Designing a nanobody against a helical face of a histidine kinase

The site on this Burkholderiales histidine kinase poses a mixed chemical problem. Its helices display many glutamates and aspartates, interspersed with arginines, histidines and a few nonpolar side chains. Burying nonpolar surface is generally favorable, but taking water away from nearby charges is costly unless the binder offers them new partners.

Target sequence: MAMDKDTPRTQPPSLHQLTSAITEIHSSVQENCTEISALAQLALAAVHAPQEHHSQQALAHALRAIRDSADLLAGHVKVEARRVV

Starting nanobody: QVQLQESGGGLVQAGGSLRLSCTTSGFSLRLAVLSWFRQAPGEEREFVGAIRWTRGTTDYADSVKGRFTISRDNAKNTFYLQMNSLKTEDTAVYYCAKGRTYDLSGDEDDYSYWGQGTQVTVSS

Predicted starting complex, target first:
Amino acid sequence: MAMDKDTPRTQPPSLHQLTSAITEIHSSVQENCTEISALAQLALAAVHAPQEHHSQQALAHALRAIRDSADLLAGHVKVEARRVV
Amino acid sequence: QVQLQESGGGLVQAGGSLRLSCTTSGFSLRLAVLSWFRQAPGEEREFVGAIRWTRGTTDYADSVKGRFTISRDNAKNTFYLQMNSLKTEDTAVYYCAKGRTYDLSGDEDDYSYWGQGTQVTVSS
């Protein structure tokens, strides 16, 4: 990546850099939102199920996993966006 | 279940080289940040370096920069620490770890899963 002498922040992104960042963001959003949806379904099952497998612990585990997946997604999007803006 | 397992530790002469491996399972590697830490007896655990799996972006502690290289093998779900120009002060138990966030962090509190460790001993 080349920079001119007047670049206090960044040079404009190349088409390849922009395409690469968009592709990674799209993939991570799809993957993490699918995971969050699946974890939310598990949490709902724990709320509505008979008392099996310590449902309160299962609910807490699912909620922590949702939080972690969301935090990871946010960080990834931030990094990829900064590569091109 | 998230698991990390180090291998490749051993005894090596100063100036020599050694490659450590960390095999991973139980999580998606796409957004993973993976790191190496080390701990000498009586010392705090020290950051060695980290890699973002998908991009291959790395960062290293100043004490190892230029001598150590982190790489990964997608087919084997394994990342590596190549240690060159080893010094006696590199003697430690080496751990691999998985980050909680996407940052290439040197803070051990930002890593939620750890391997059991592998001993590296550098003799003079």

All structures here are predicted, and every verdict on binding is computed from their interfaces rather than measured. Residues are numbered sequentially along each chain, without an antibody numbering scheme. Each variant is made from, and compared with, the best design so far, called the parent sequence.

Variant 1. L29Q and T101S change the nanobody's CDR1 and CDR3 loops, where L29 has no consistent target contact and T101 only grazes target L72. The predicted effect is negative. No reliable binding pose emerges, which such sparse contacts do not explain, and the starting design remains the parent sequence.

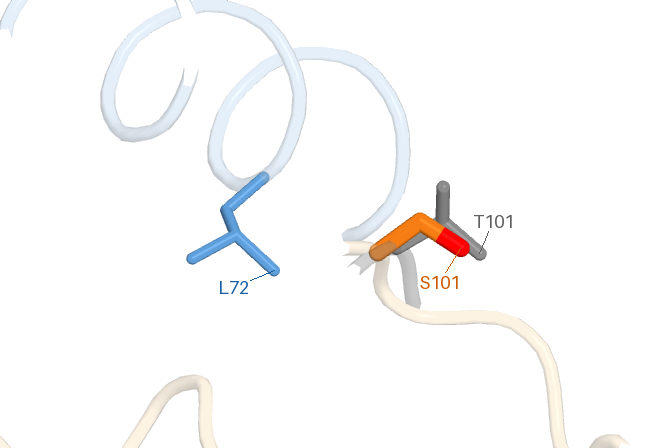
T101S beside target L72, with the old side chain in gray, the new one in orange and the target in blue. Throughout, dashed lines are the polar contacts of just the one model drawn; the discussion ignores those that don't recur across predictions.

Variant 2. L31V shortens a CDR1 leucine that rests on target S28, L72 and H76, while R100H replaces a CDR3 arginine salt-bridged to target D71. The pair is predicted to bind far better and becomes the parent sequence. V31 lies against target N32, L72 and H76, H100 meets target D68, and binder R30 gains contact with target S28. The smaller side chains may let the loops settle more snugly, outweighing the lost salt bridge, though neither mutation can be credited alone.

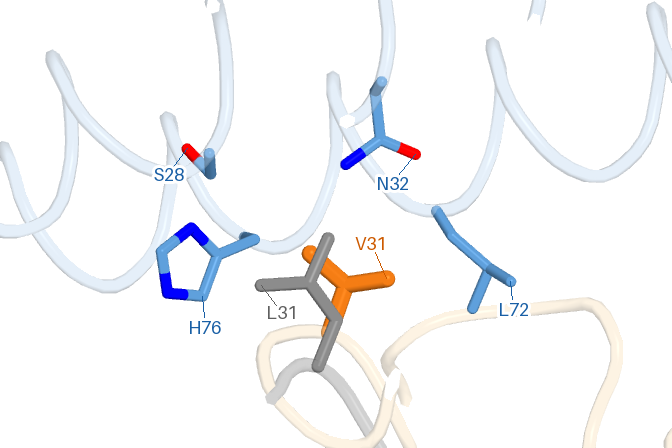
L31V among target S28, N32, L72 and H76.

Variant 3. R30N and R55L remove two positive charges. Binder R30 forms salt bridges with target E24 and E31; R55, in CDR2, pairs with target E80, hydrogen-bonds to target S20 and lies against the target's like-charged R83. This variant comes out far behind in the prediction, with no dependable placement on the target. Losing salt bridges from two loops at once is a likely cause.

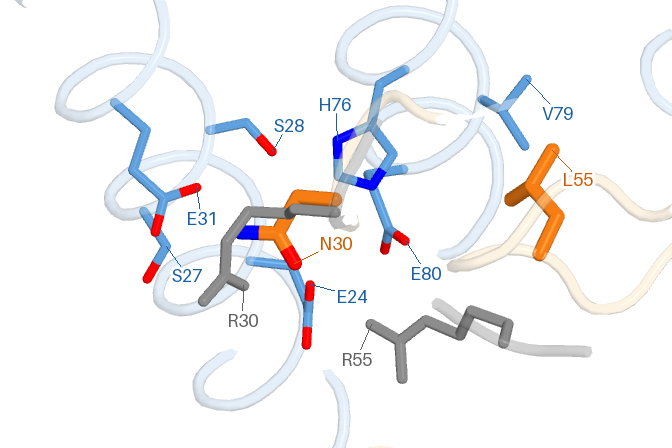
R30N and R55L with target residues including E24, E31 and E80.

Variant 4. R30H and R55E alter the same arginines, the partners of target E24, E31 and E80. Together they are predicted to diminish binding sharply, and the complex is left uncertain. Histidine is shorter than arginine and mostly neutral, so it probably cannot serve two glutamates, while E55 may repel target E80.

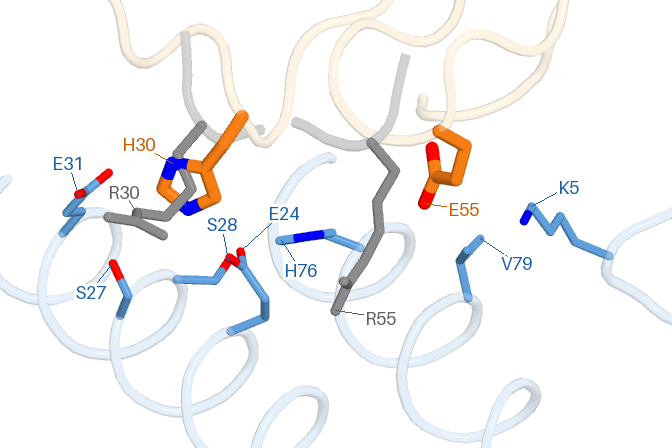
R30H and R55E with target residues including E24, E31, H76 and V79.

Variant 5. R55Y replaces the arginine beside target S20, E80 and R83, and H100R restores arginine where histidine touches target D68. The result is predicted to bind worse. Y55 hydrogen-bonds to target E80 and contacts target V79 and R83, while binder T54 loses touch with target E24. R100 lies against target D68 but also near target R67. That repulsion may contribute, although the two mutations cannot be separated here.

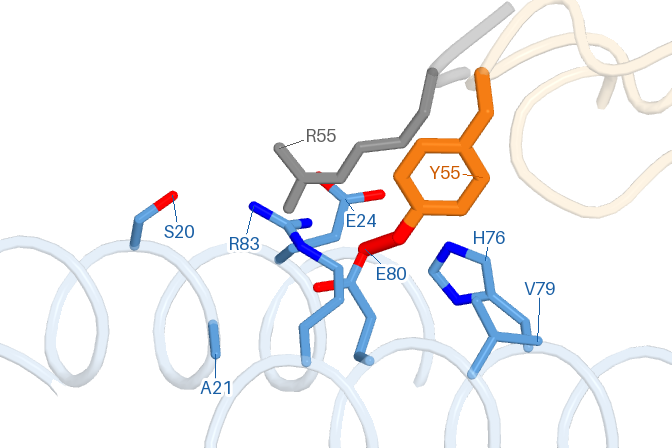
R55Y near target S20, V79, E80 and R83.

Variant 6. R52L and T54L put leucines in CDR2, where R52 leans on target V79 and T54 on target E24. The predicted effect is strongly negative. With no credible pose, the reason is tentative: a larger nonpolar group beside E24 could displace water without offering the carboxylate a partner.

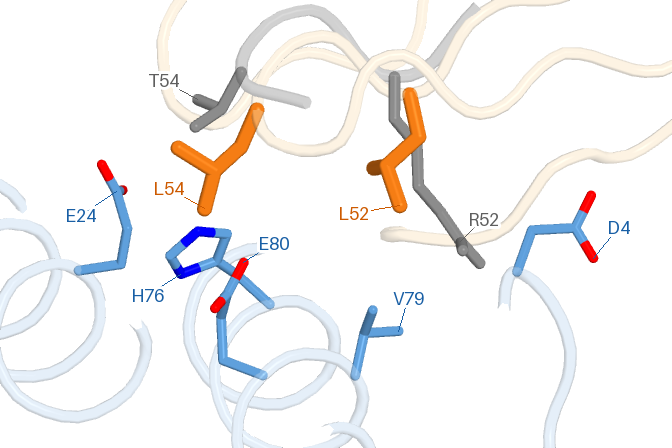
T54L and R52L overlaid on the parent sequence's pose, near target E24, H76 and V79.

Variant 7. V31T and A32S each introduce a hydroxyl into CDR1. V31 touches target N32, L72 and H76, whereas A32 has no regular partner. This variant comes out ahead in the prediction, and both mutations enter the parent sequence. T31 keeps those contacts and adds a hydrogen bond to target N32; binder S32 still makes no lasting contact. Threonine has nearly the shape of valine, so a polar bond gained without loss of packing is a plausible explanation, though S32 could act indirectly.

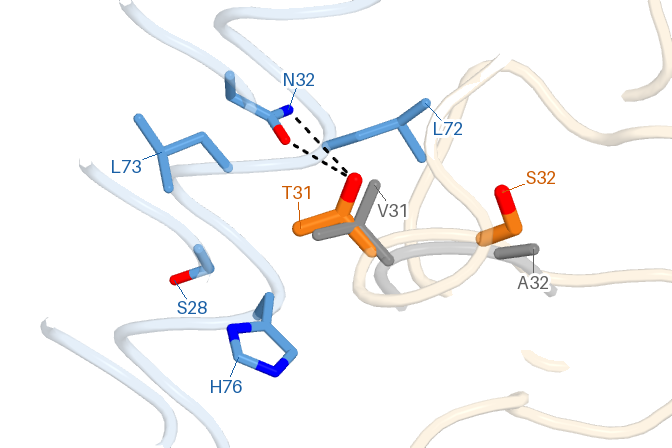
V31T and A32S with target S28, N32, L72, L73 and H76.

Variant 8. S28G removes a binder serine that hydrogen-bonds to target E31, and Y102D replaces a CDR3 ring lying across target G75, H76 and V79. Binding is predicted to be much worse, and no clear pose is found. Glycine leaves an open patch on a helix that a flat ring can cover. Aspartate probably covers it poorly, and it brings negative charge to an acidic surface.

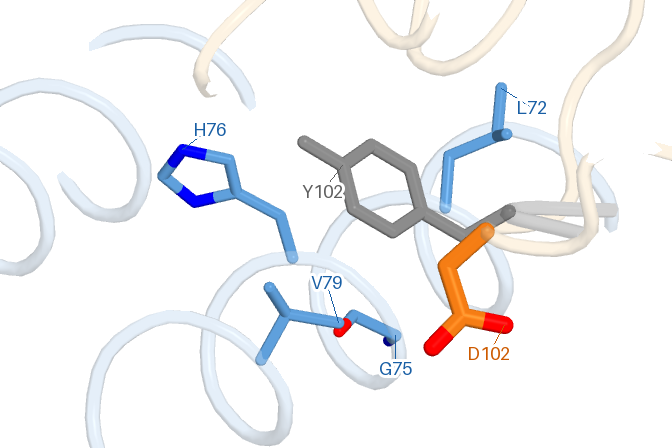
Y102D overlaid on the parent sequence's pose, beside target L72, G75, H76 and V79.

Variant 9. K98I and G99W place hydrophobic side chains at two CDR3 positions that only brush target L72. The prediction puts this variant far behind, without a settled complex. Tryptophan may not fit where glycine sits, or either mutation may distort the base of the loop.

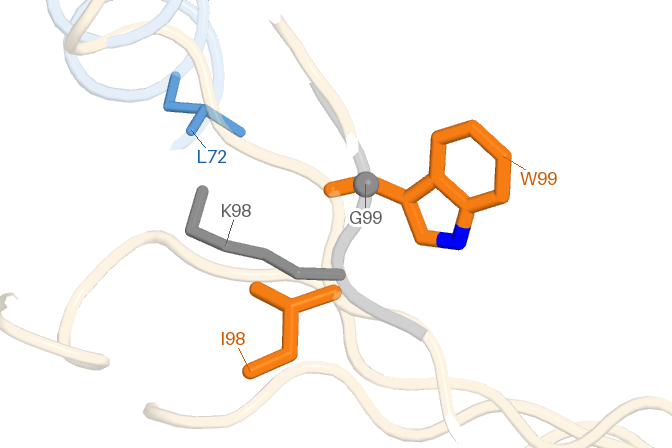
G99W and K98I overlaid on the parent sequence's pose, next to target L72.

Variant 10. R52M changes an arginine that now only skims target V79, and Y102L changes the tyrosine over target G75, H76 and V79. The predicted effect is large and negative. The nanobody cannot be placed reliably. Branched leucine may be a poor substitute for a flat ring despite being nonpolar, but the loss of R52 could also matter.

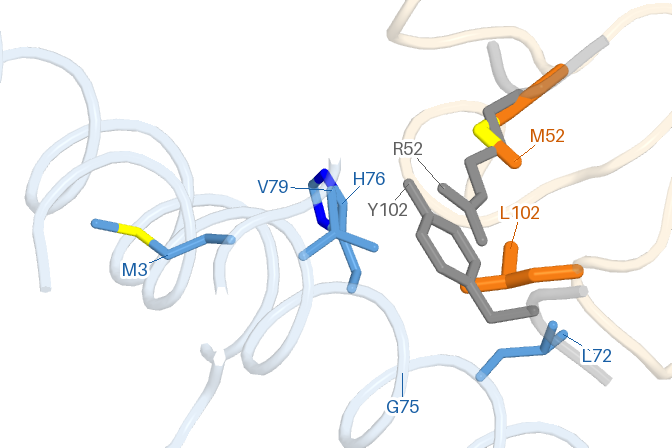
Y102L and R52M near target L72, G75, H76 and V79.

Variant 11. T31L returns leucine to the position hydrogen-bonded to target N32, and R55Y replaces the arginine paired with target E80. This combination is predicted to bind far worse and yields no trustworthy pose. Leucine cannot make threonine's hydrogen bond and restores the bulk removed in variant 2, which may account for the loss; the share due to Y55 is unknown.

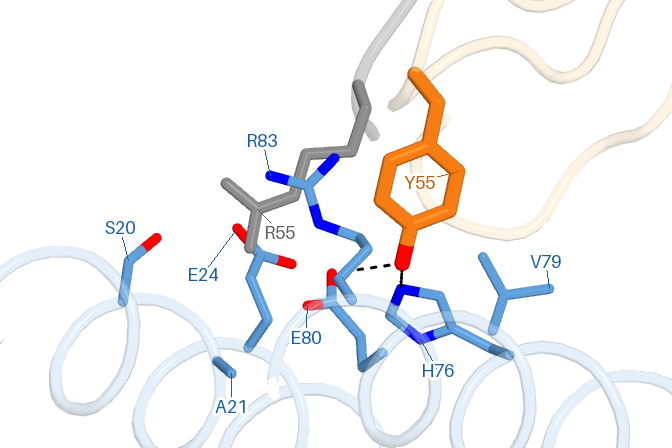
R55Y with target residues including E24, H76, V79 and E80.

Variant 12. R52E reverses a charge at the fringe of target V79, while R55W swaps the partner of target E80 for a bulky ring. The mutations are predicted to diminish binding greatly. No convincing complex forms, perhaps because removing two arginines and adding a glutamate makes CDR2 too negative for this face.

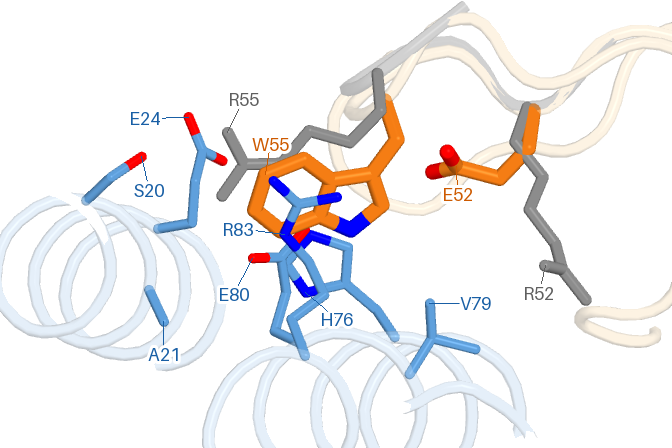
R55W and R52E overlaid on the parent sequence's pose, near target E24, V79, E80 and R83.

Variant 13. R52F and T101M make two peripheral residues nonpolar; R52 makes slight contact with target V79, and T101 with target L72. The variant falls far behind in the prediction, its placement unresolved. These light contacts do not explain so large a loss, and a role in loop shape is only a possibility.

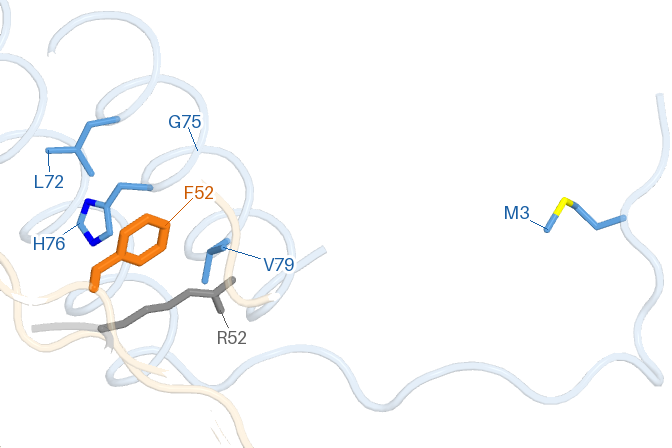
R52F near target L72, G75, H76 and V79.

Variant 14. R30T shortens the side chain spanning target E24 and E31, and H100R lengthens the one against target D68. A strongly negative effect is predicted, with no well-defined pose. Threonine cannot replace the two salt bridges. Because the binder's net charge is about the same, the result suggests that the location of an arginine matters.

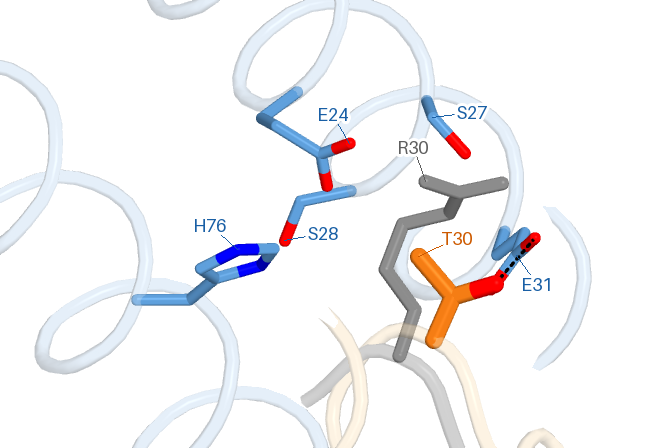
R30T with target E24, S27, S28, E31 and H76.

Variant 15. R30K keeps a positive charge at the position facing target E24 and E31, while Y102G strips away the ring on target G75, H76 and V79. The pair is predicted to bind much worse, and its docking is uncertain. Lost ring packing could be enough to explain this, so whether lysine can stand in for R30 remains open.

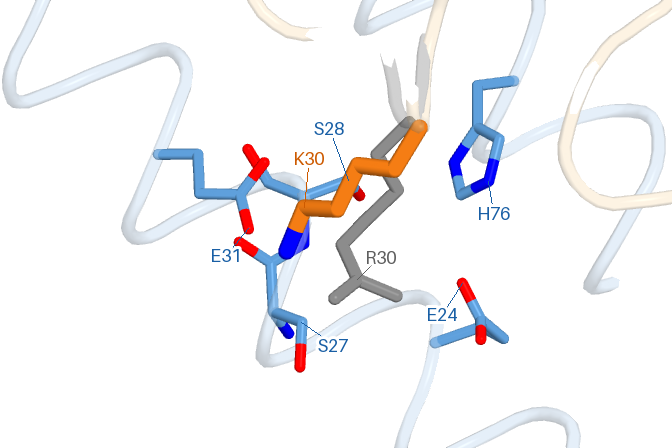
R30K overlaid on the parent sequence's pose, beside target E24, S27, S28 and E31.

Variant 16. K98R and G99N make polar substitutions at the two residues that lightly brush target L72. This variant comes out behind in the prediction. Both new side chains still scarcely reach L72, although binder Y102 gains contact with it. The contacts give no clear reason for the decline; the loop may depend on glycine's small size or flexibility.

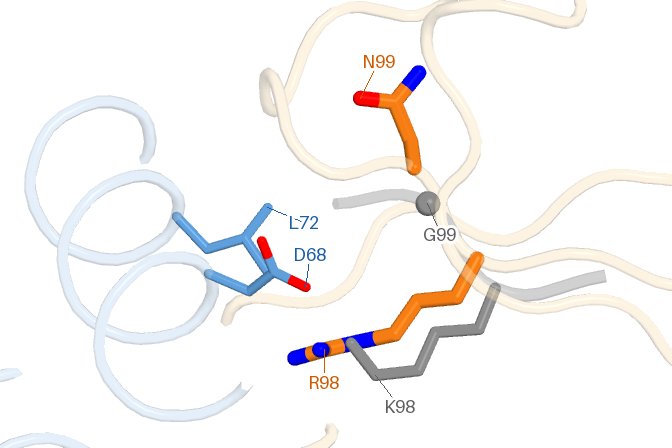
K98R and G99N with target D68 and L72.

Variant 17. S28G removes the binder hydroxyl bonded to target E31, and R55Y replaces the arginine that pairs with target E80 close to target R83. Together they are predicted to boost binding, and both join the parent sequence. The G28 backbone hydrogen-bonds to target E35, while Y55 rests on target H76 and V79 and hydrogen-bonds to E80. Elsewhere, binder T54 moves from target E24 to H76, and binder Y102 and S112 gain hydrogen bonds to target H76 and D68, respectively. Tyrosine plausibly keeps a partner for E80 while avoiding repulsion from R83. Both mutations also appear in losing variants (5, 8 and 11), so their companions there may be responsible, or the benefit may need the two together.

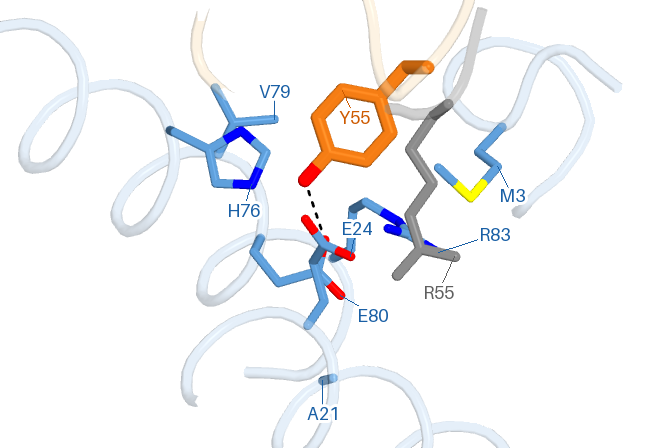
R55Y among target H76, V79, E80 and R83.

Variant 18. G99I enlarges the glycine at the edge of target L72, and S112V replaces the serine hydrogen-bonded to target D68. The predicted effect is heavily negative, leaving no reliable pose. Valine has no hydroxyl to offer D68, and isoleucine may crowd or stiffen the loop.

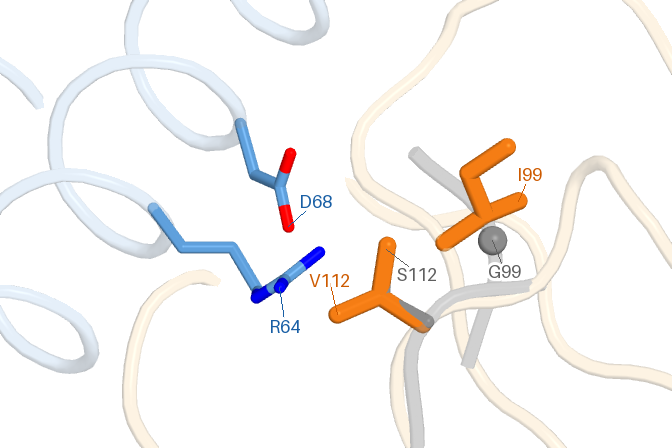
S112V and G99I overlaid on the parent sequence's pose, near target R64 and D68.

Variant 19. G99I is paired with H100R, changing neighbors that graze target L72 and rest on target D68, respectively. The variant is predicted to bind far worse. No firm pose is available, but strain at binder position 99 and repulsion from target R67, as suggested by variant 5, are both plausible.

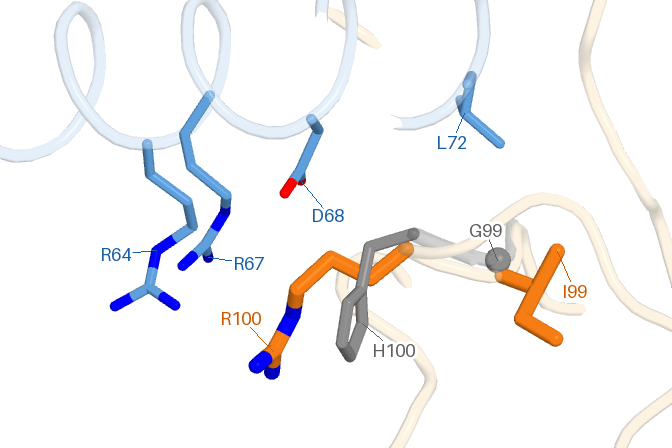
H100R and G99I overlaid on the parent sequence's pose, with target R64, R67, D68 and L72.

The best design overall is variant 17, which carries S28G, L31T, A32S, R55Y and R100H relative to the start. Its interface is modelled with confidence, and it is predicted to bind far better than the starting nanobody.

Final sequence: QVQLQESGGGLVQAGGSLRLSCTTSGFGLRTSVLSWFRQAPGEEREFVGAIRWTYGTTDYADSVKGRFTISRDNAKNTFYLQMNSLKTEDTAVYYCAKGHTYDLSGDEDDYSYWGQGTQVTVSS

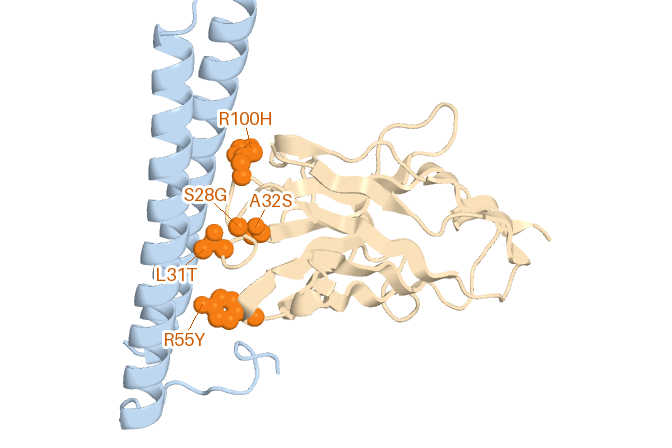
The final complex, with the target in pale blue, the binder in pale orange and side chains that differ from the start as orange spheres.

On this target, the predictions favor a binder that covers the patch around L72, G75, H76 and V79 while supplying polar partners around its edge. In CDR1, that means arginine at position 30 to reach target E24 and E31, and a compact threonine at 31 to pack against the patch and hydrogen-bond to target N32. Tyrosines at binder positions 55 and 102 combine ring packing with hydrogen bonds to target E80 and H76, with Y55 favored alongside G28, whose backbone meets target E35. In CDR3, histidine at 100 and serine at 112 suit target D68.

The predictions disfavor removing the binder's charge at 30 or its ring at 102, returning to leucine at 31 or arginine at 100, and adding carboxylates opposite this acidic face. They also favor leaving binder R52, K98, G99 and T101 alone, despite their slight contacts, since every variant that changes one falls behind. Because the mutations all come in pairs, these preferences are inferences from combinations, and none is established for a single residue.